Biochemist: The target is a putative phosphatase from Frankia.

Target sequence: MTSAVAESGGARTPAAVLFDMDGLLVDTERLWTRAQEDLAAHLGGVFTPEIKAALMGRGPDTALHLMLSLLGVDGSRFDEAARFVMGRIVELFAAPGAIVARPGAVDLLDALAAQGVPLALVSSSARVLMDHVLGAVGAARFQVSVAGDEVVHGKPDPEPYLRASRLLAAPPARCVVLEDSASGATAGLAAGCVTVLVPSTPRPPDVPADAVVPSLADVTPAWLAALVDRRTPREG

Starting binder: DDDDRLLRSIDDPDDRAFVRFLFAFFDILFKFMVGDFNPNDDDDDEKRDIYERQRRGWRRFVRRELEEYRRR

Structural biologist: All structures and binding effects here are model predictions, not experimental findings.

Biochemist: Is the L29V, F61L variant predicted to outperform the starting binder?

Structural biologist: No, it underperforms badly. The binder's Leu29 originally meets target Trp32 and Pro60, while its Phe61 rests against Phe78, Asp79, Ala82 and Met86. The variant has no reliable placement, perhaps because smaller side chains underfill these largely hydrophobic patches.

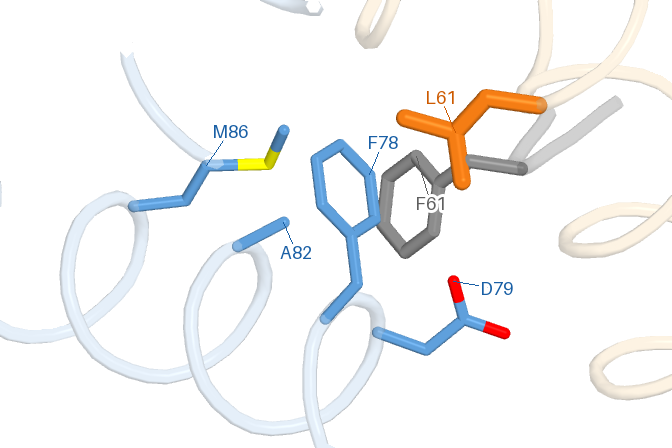
Binder substitution F61L near target Phe78, Asp79, Ala82 and Met86, with the old side chain gray, the new one orange and target residues blue. Only one of the repeated predictions is pictured each time, with dashes for its possible hydrogen bonds; a bond that most other predictions lack is treated as absent in the text.

Biochemist: Would you expect I28L with F61I to loosen the binder's hold?

Structural biologist: Yes, the predicted hold is far looser. Binder Ile28 lies against target Asp22 and Trp32, but the variant finds no dependable pose. Both substitutions stay hydrophobic, so shape may matter at either site.

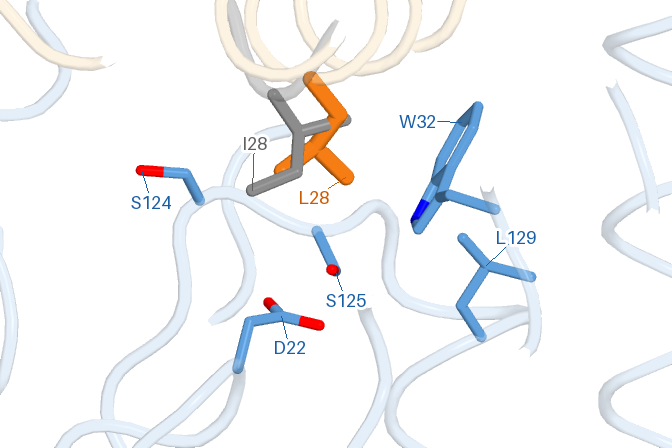
I28L near target Asp22, Trp32, Ser124 and Ser125.

Biochemist: How does F26A with P39E fare?

Structural biologist: Worse, in the model. Binder Phe26 touches target Pro60, and binder Pro39 meets Pro156 and Thr186. Neither replacement keeps a steady contact, suggesting a cost from lost nonpolar surface.

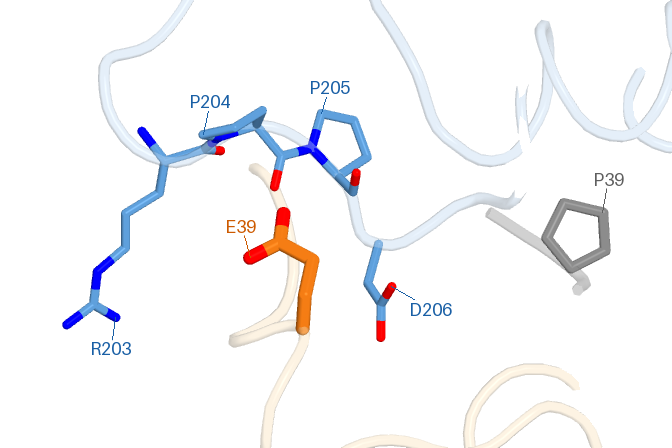
P39E near target Arg203, Pro204, Pro205 and Asp206, with the old binder overlaid on the new pose.

Biochemist: If L6F, M33L and E68R were made, would binding suffer?

Structural biologist: No, predicted binding improves, making this the parent sequence for subsequent variants. Binder position 6 has no steady target contact either way. Leu33 keeps the backbone hydrogen bond to target Gly57 but loses methionine's contact with Ala63. Arg68 newly reaches target Arg83, despite their like charges. These contacts don't readily explain the gain.

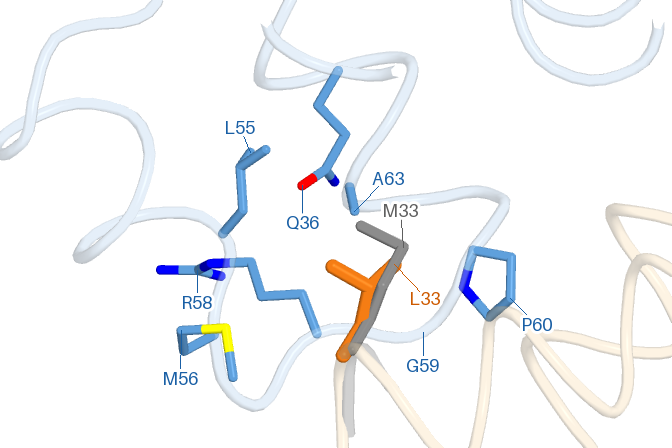
M33L near target Gln36, Leu55, Met56 and Ala63.

Biochemist: Does F37Q, N38V, R68T outperform the parent sequence?

Structural biologist: No, computed performance is on par, so the parent sequence stays. Binder Phe37 and Asn38 only graze the target around Ala182. Gln37 brushes target Met56 instead, while Val38 and Thr68 make no steady contact. These positions seem to contribute little here.

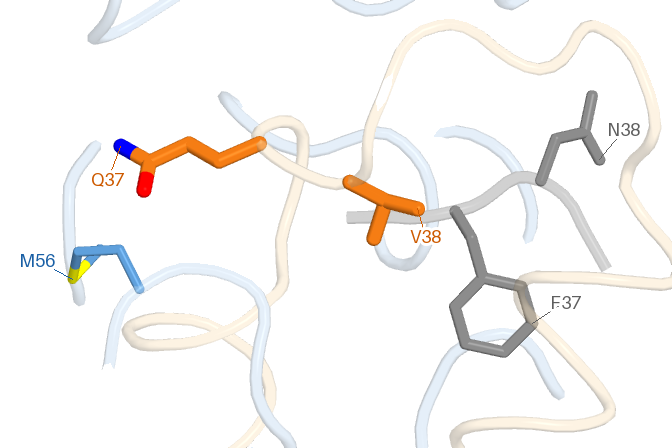
N38V and F37Q with target Met56, the old binder overlaid on the new pose.

Biochemist: Would R20E, L22F and F37N loosen the hold?

Structural biologist: Yes, greatly, by prediction. Binder Arg20 sits against target Asp149 and binder Leu22 against Met86, while Phe37 is peripheral. No credible pose emerges. Glutamate could repel that aspartate, or phenylalanine could crowd the methionine.

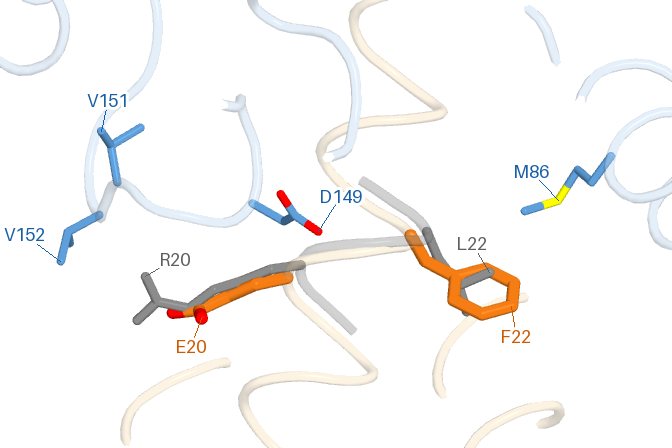
R20E and L22F near target Met86, Asp149, Val151 and Val152.

Biochemist: How does L33Q, F37Y, Q54N compare with the parent sequence?

Structural biologist: It is predicted to fare better and becomes the parent sequence. Binder Gln33 retains the backbone bond to target Gly57, and Tyr37 remains marginal. Asn54, in the binder's third helix, preserves glutamine's hydrogen bonds to target Asp61 and Thr62 and adds one to the Arg58 backbone. The shorter amide may fit more snugly, though its effect isn't isolated.

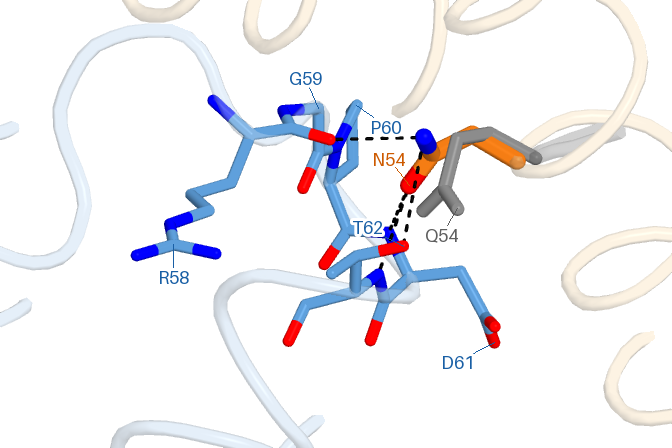
Q54N beside target Arg58, Gly59, Pro60, Asp61 and Thr62.

Biochemist: With F21Q and L29W, would binding suffer?

Structural biologist: No, modelled binding improves, and both substitutions enter the parent sequence. Both lie in the binder's second helix. Position 21 trades target Ala126 for Asp149. Trp29 keeps leucine's contacts with target Trp32 and Pro60 and extends to Leu64 and Val85. Its broad ring plausibly fills that hydrophobic space better, although Gln21 may contribute too.

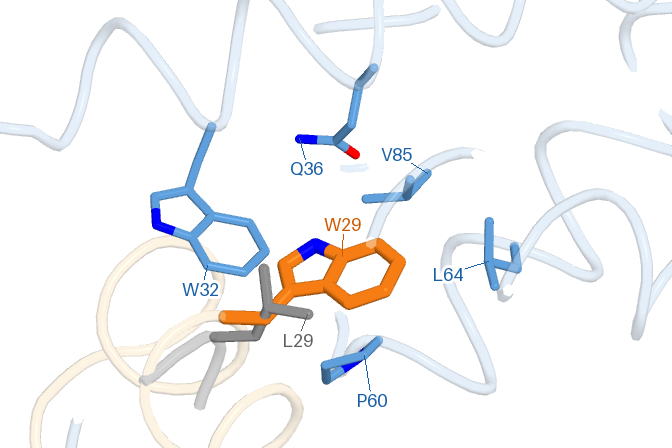
L29W among target Trp32, Pro60, Leu64 and Val85.

Biochemist: Does F26I, P39Y, N54A outperform the parent sequence?

Structural biologist: No, it falls far short in the predictions. Binder position 26 shifts from target Pro60 to Met86, while Tyr39 still meets Pro156. Ala54 touches target Pro60 but loses asparagine's hydrogen bonds to Asp61 and Thr62, and the binder's Gln33 and Asp36 also lose bonds. That weakened polar network may explain the drop.

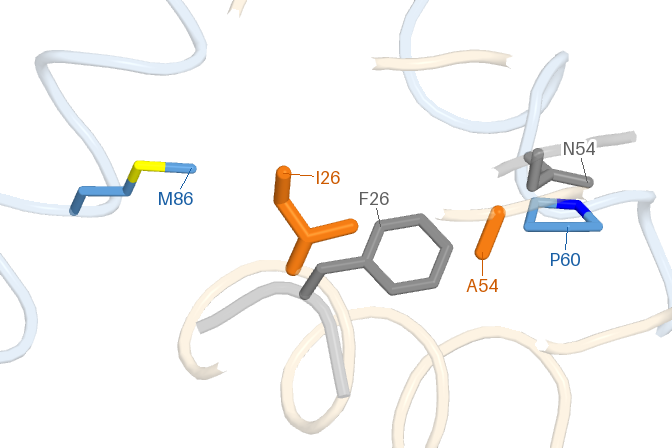
N54A and F26I near target Pro60 and Met86, with the old binder overlaid on the new pose.

Biochemist: Would you expect F32M, G57K and E65P to loosen the hold?

Structural biologist: Yes, sharply, according to the model. Binder Phe32 lies against target Glu29 and Trp32, binder Gly57 skims Asp61, and binder Glu65 forms a salt bridge with Arg83. The variant cannot be placed reliably. Proline could disrupt the third helix, while the other changes remove an aromatic ring and add bulk.

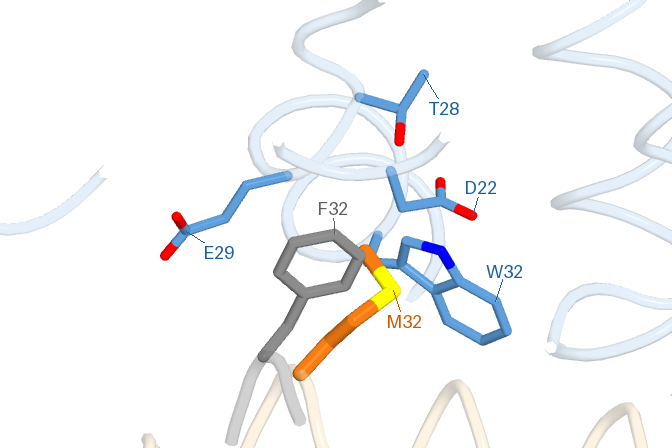
F32M near target Asp22, Thr28, Glu29 and Trp32, with the variant overlaid on the earlier pose.

Biochemist: How does R20Y, F30Y, F61K fare?

Structural biologist: Far worse, as computed. Binder Arg20 contacts target Asp149 and Val152 and hydrogen-bonds to the Val151 backbone, while binder Phe30 covers Gly59 and Pro60. No convincing pose remains. Lys61 would bring charge to phenylalanine's largely nonpolar patch, but any of these substitutions could be responsible.

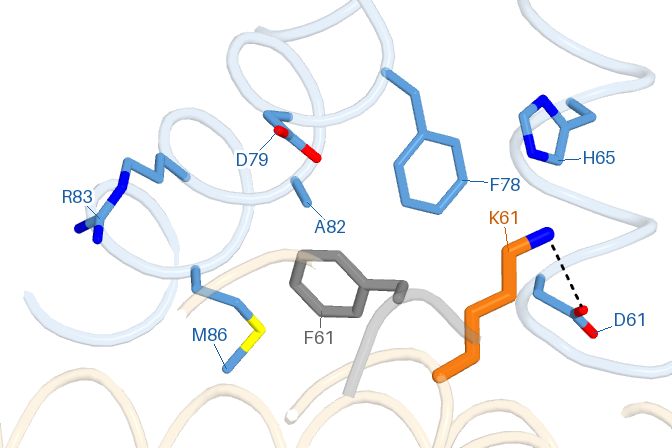
F61K near target Phe78, Asp79, Ala82 and Met86.

Biochemist: If D15E, F26E and N54T were made, would binding suffer?

Structural biologist: Yes, predicted binding weakens. Binder position 15 still lacks steady contact. Glu26 reaches target Pro60, but with a charged group replacing a ring. Thr54 keeps the bond to target Asp61's backbone and loses those to Thr62, so it seems an incomplete substitute for asparagine.

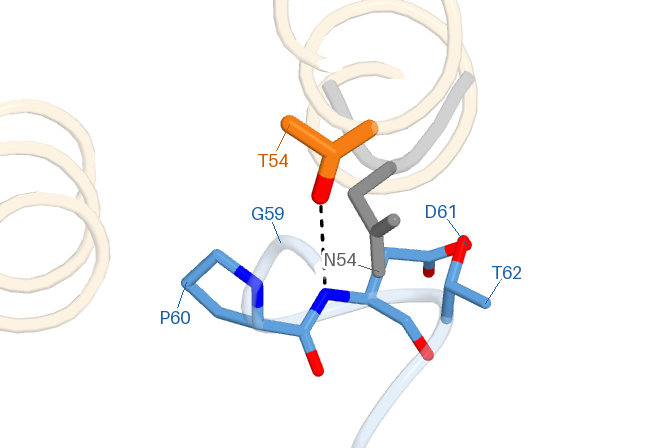
N54T beside target Gly59, Pro60, Asp61 and Thr62.

Biochemist: Does I28N, I50Y, E65D outperform the parent sequence?

Structural biologist: No, its computed binding is much poorer. Binder Asn28 gains a hydrogen bond to target Ser125 but loses Asp22. Tyr50 engages target Leu55, Gly57, Arg58, Thr62 and Ala63, where isoleucine hardly touches, and Asp65 keeps the Arg83 salt bridge. However, the binder's Phe26 and Trp29 leave target Pro60, and its Phe30 leaves Gly59. The added contacts may come at the expense of central packing.

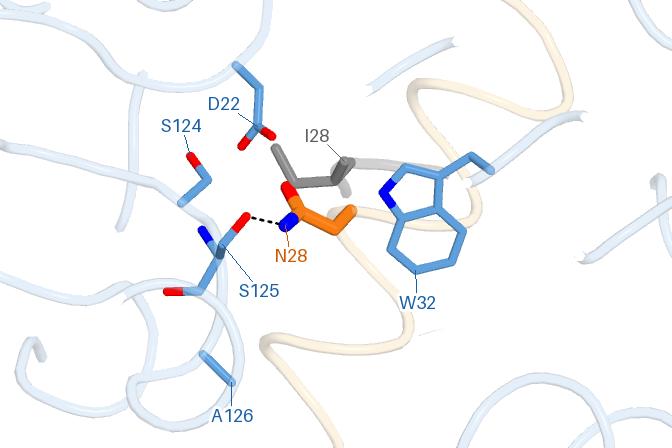
I28N near target Asp22, Trp32, Ser124 and Ser125.

Biochemist: Would F26V, F32N and N38M loosen the hold?

Structural biologist: Yes, the modelled hold loosens. Binder Val26 gives up target Pro60 and only brushes Met86. Asn32 retains target Glu29 and Trp32, with less nonpolar surface. Met38 spreads across more of the target but forfeits asparagine's hydrogen bond to Thr186. Each loss could contribute.

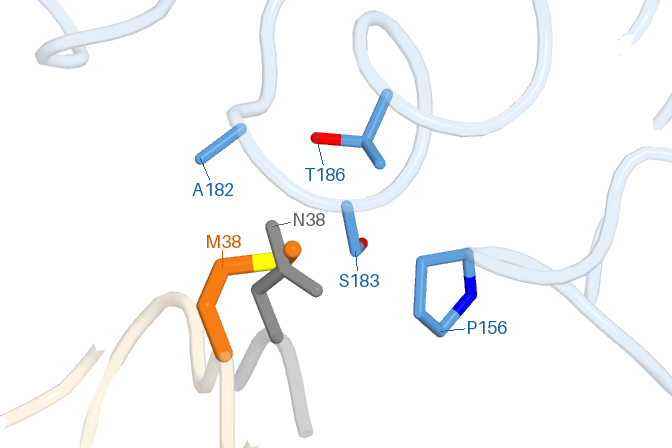
N38M near target Pro156, Ala182, Ser183 and Thr186.

Biochemist: How does Q33K with D36R compare?

Structural biologist: It is predicted to fare far worse. In the parent sequence, Gln33 hydrogen-bonds to target Gln36 and the backbones of Leu55, Gly57 and Arg58. Binder Asp36, in a loop, bonds to target Ala182's backbone and to Ser183. The variant has no trustworthy pose, perhaps because positively charged side chains cannot replace these hydrogen-bond acceptors.

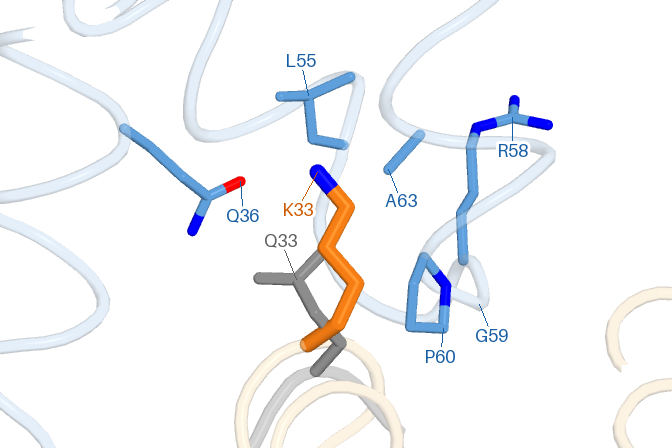
Q33K near target Gln36, Leu55 and Arg58, with the variant overlaid on the earlier pose.

Biochemist: With W29F, W58Y and F61N, would binding suffer?

Structural biologist: Yes, severely, in the predictions. Binder Trp29 fills the space beside target Trp32, while binder Trp58 and Phe61 share Ala82 and Met86. All three shrink, and no reliable pose survives, plausibly through lost hydrophobic contact.

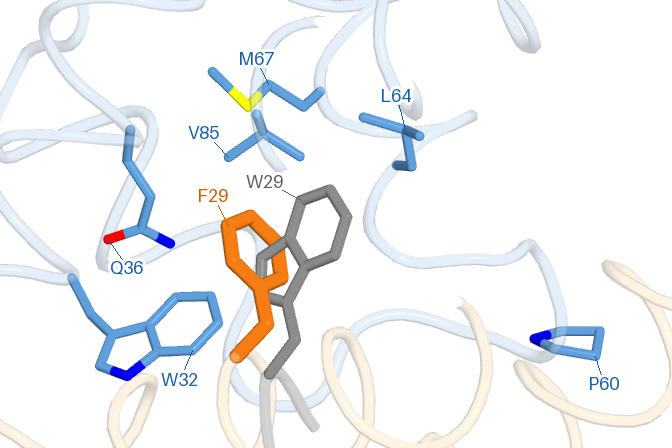
W29F among target Trp32, Pro60, Leu64 and Val85.

Biochemist: Which design comes out best overall?

Structural biologist: The parent sequence carrying L6F, F21Q, L29W, M33Q, F37Y, Q54N and E68R. Its predicted binding is far better than the starting binder's, with a confidently modelled interface.

Final binder: DDDDRFLRSIDDPDDRAFVRQLFAFFDIWFKFQVGDYNPNDDDDDEKRDIYERNRRGWRRFVRRELERYRRR

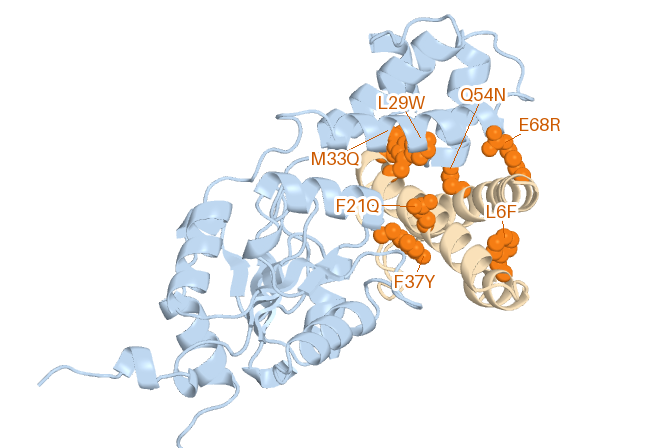
The whole final complex, with the target pale blue, the binder pale orange and side chains that differ from the start as orange spheres.

Biochemist: What does this target want from a binder?

Structural biologist: The predictions favor a hydrophobic second helix, with Phe25, Ile28, Trp29 and Phe32 around target Trp32, and Phe26 and Phe30 against Pro60. On the third helix, they favor aromatic Trp58 and Phe61 over target Ala82 and Met86.

Around that core, they favor amides at binder positions 33 and 54 for the target's Leu55 to Thr62 stretch, Asp36 for target Ser183, and Arg20 near target Asp149. The binder's Lys31, Arg64 and Glu65 supply salt bridges to Asp180, Asp79 and Arg83, respectively.

The predictions disfavor shrinking the aromatics, making the core polar, reversing charge at binder positions 20 or 36, and putting proline in the third helix. Because substitutions always come in groups, each single-position preference remains an inference.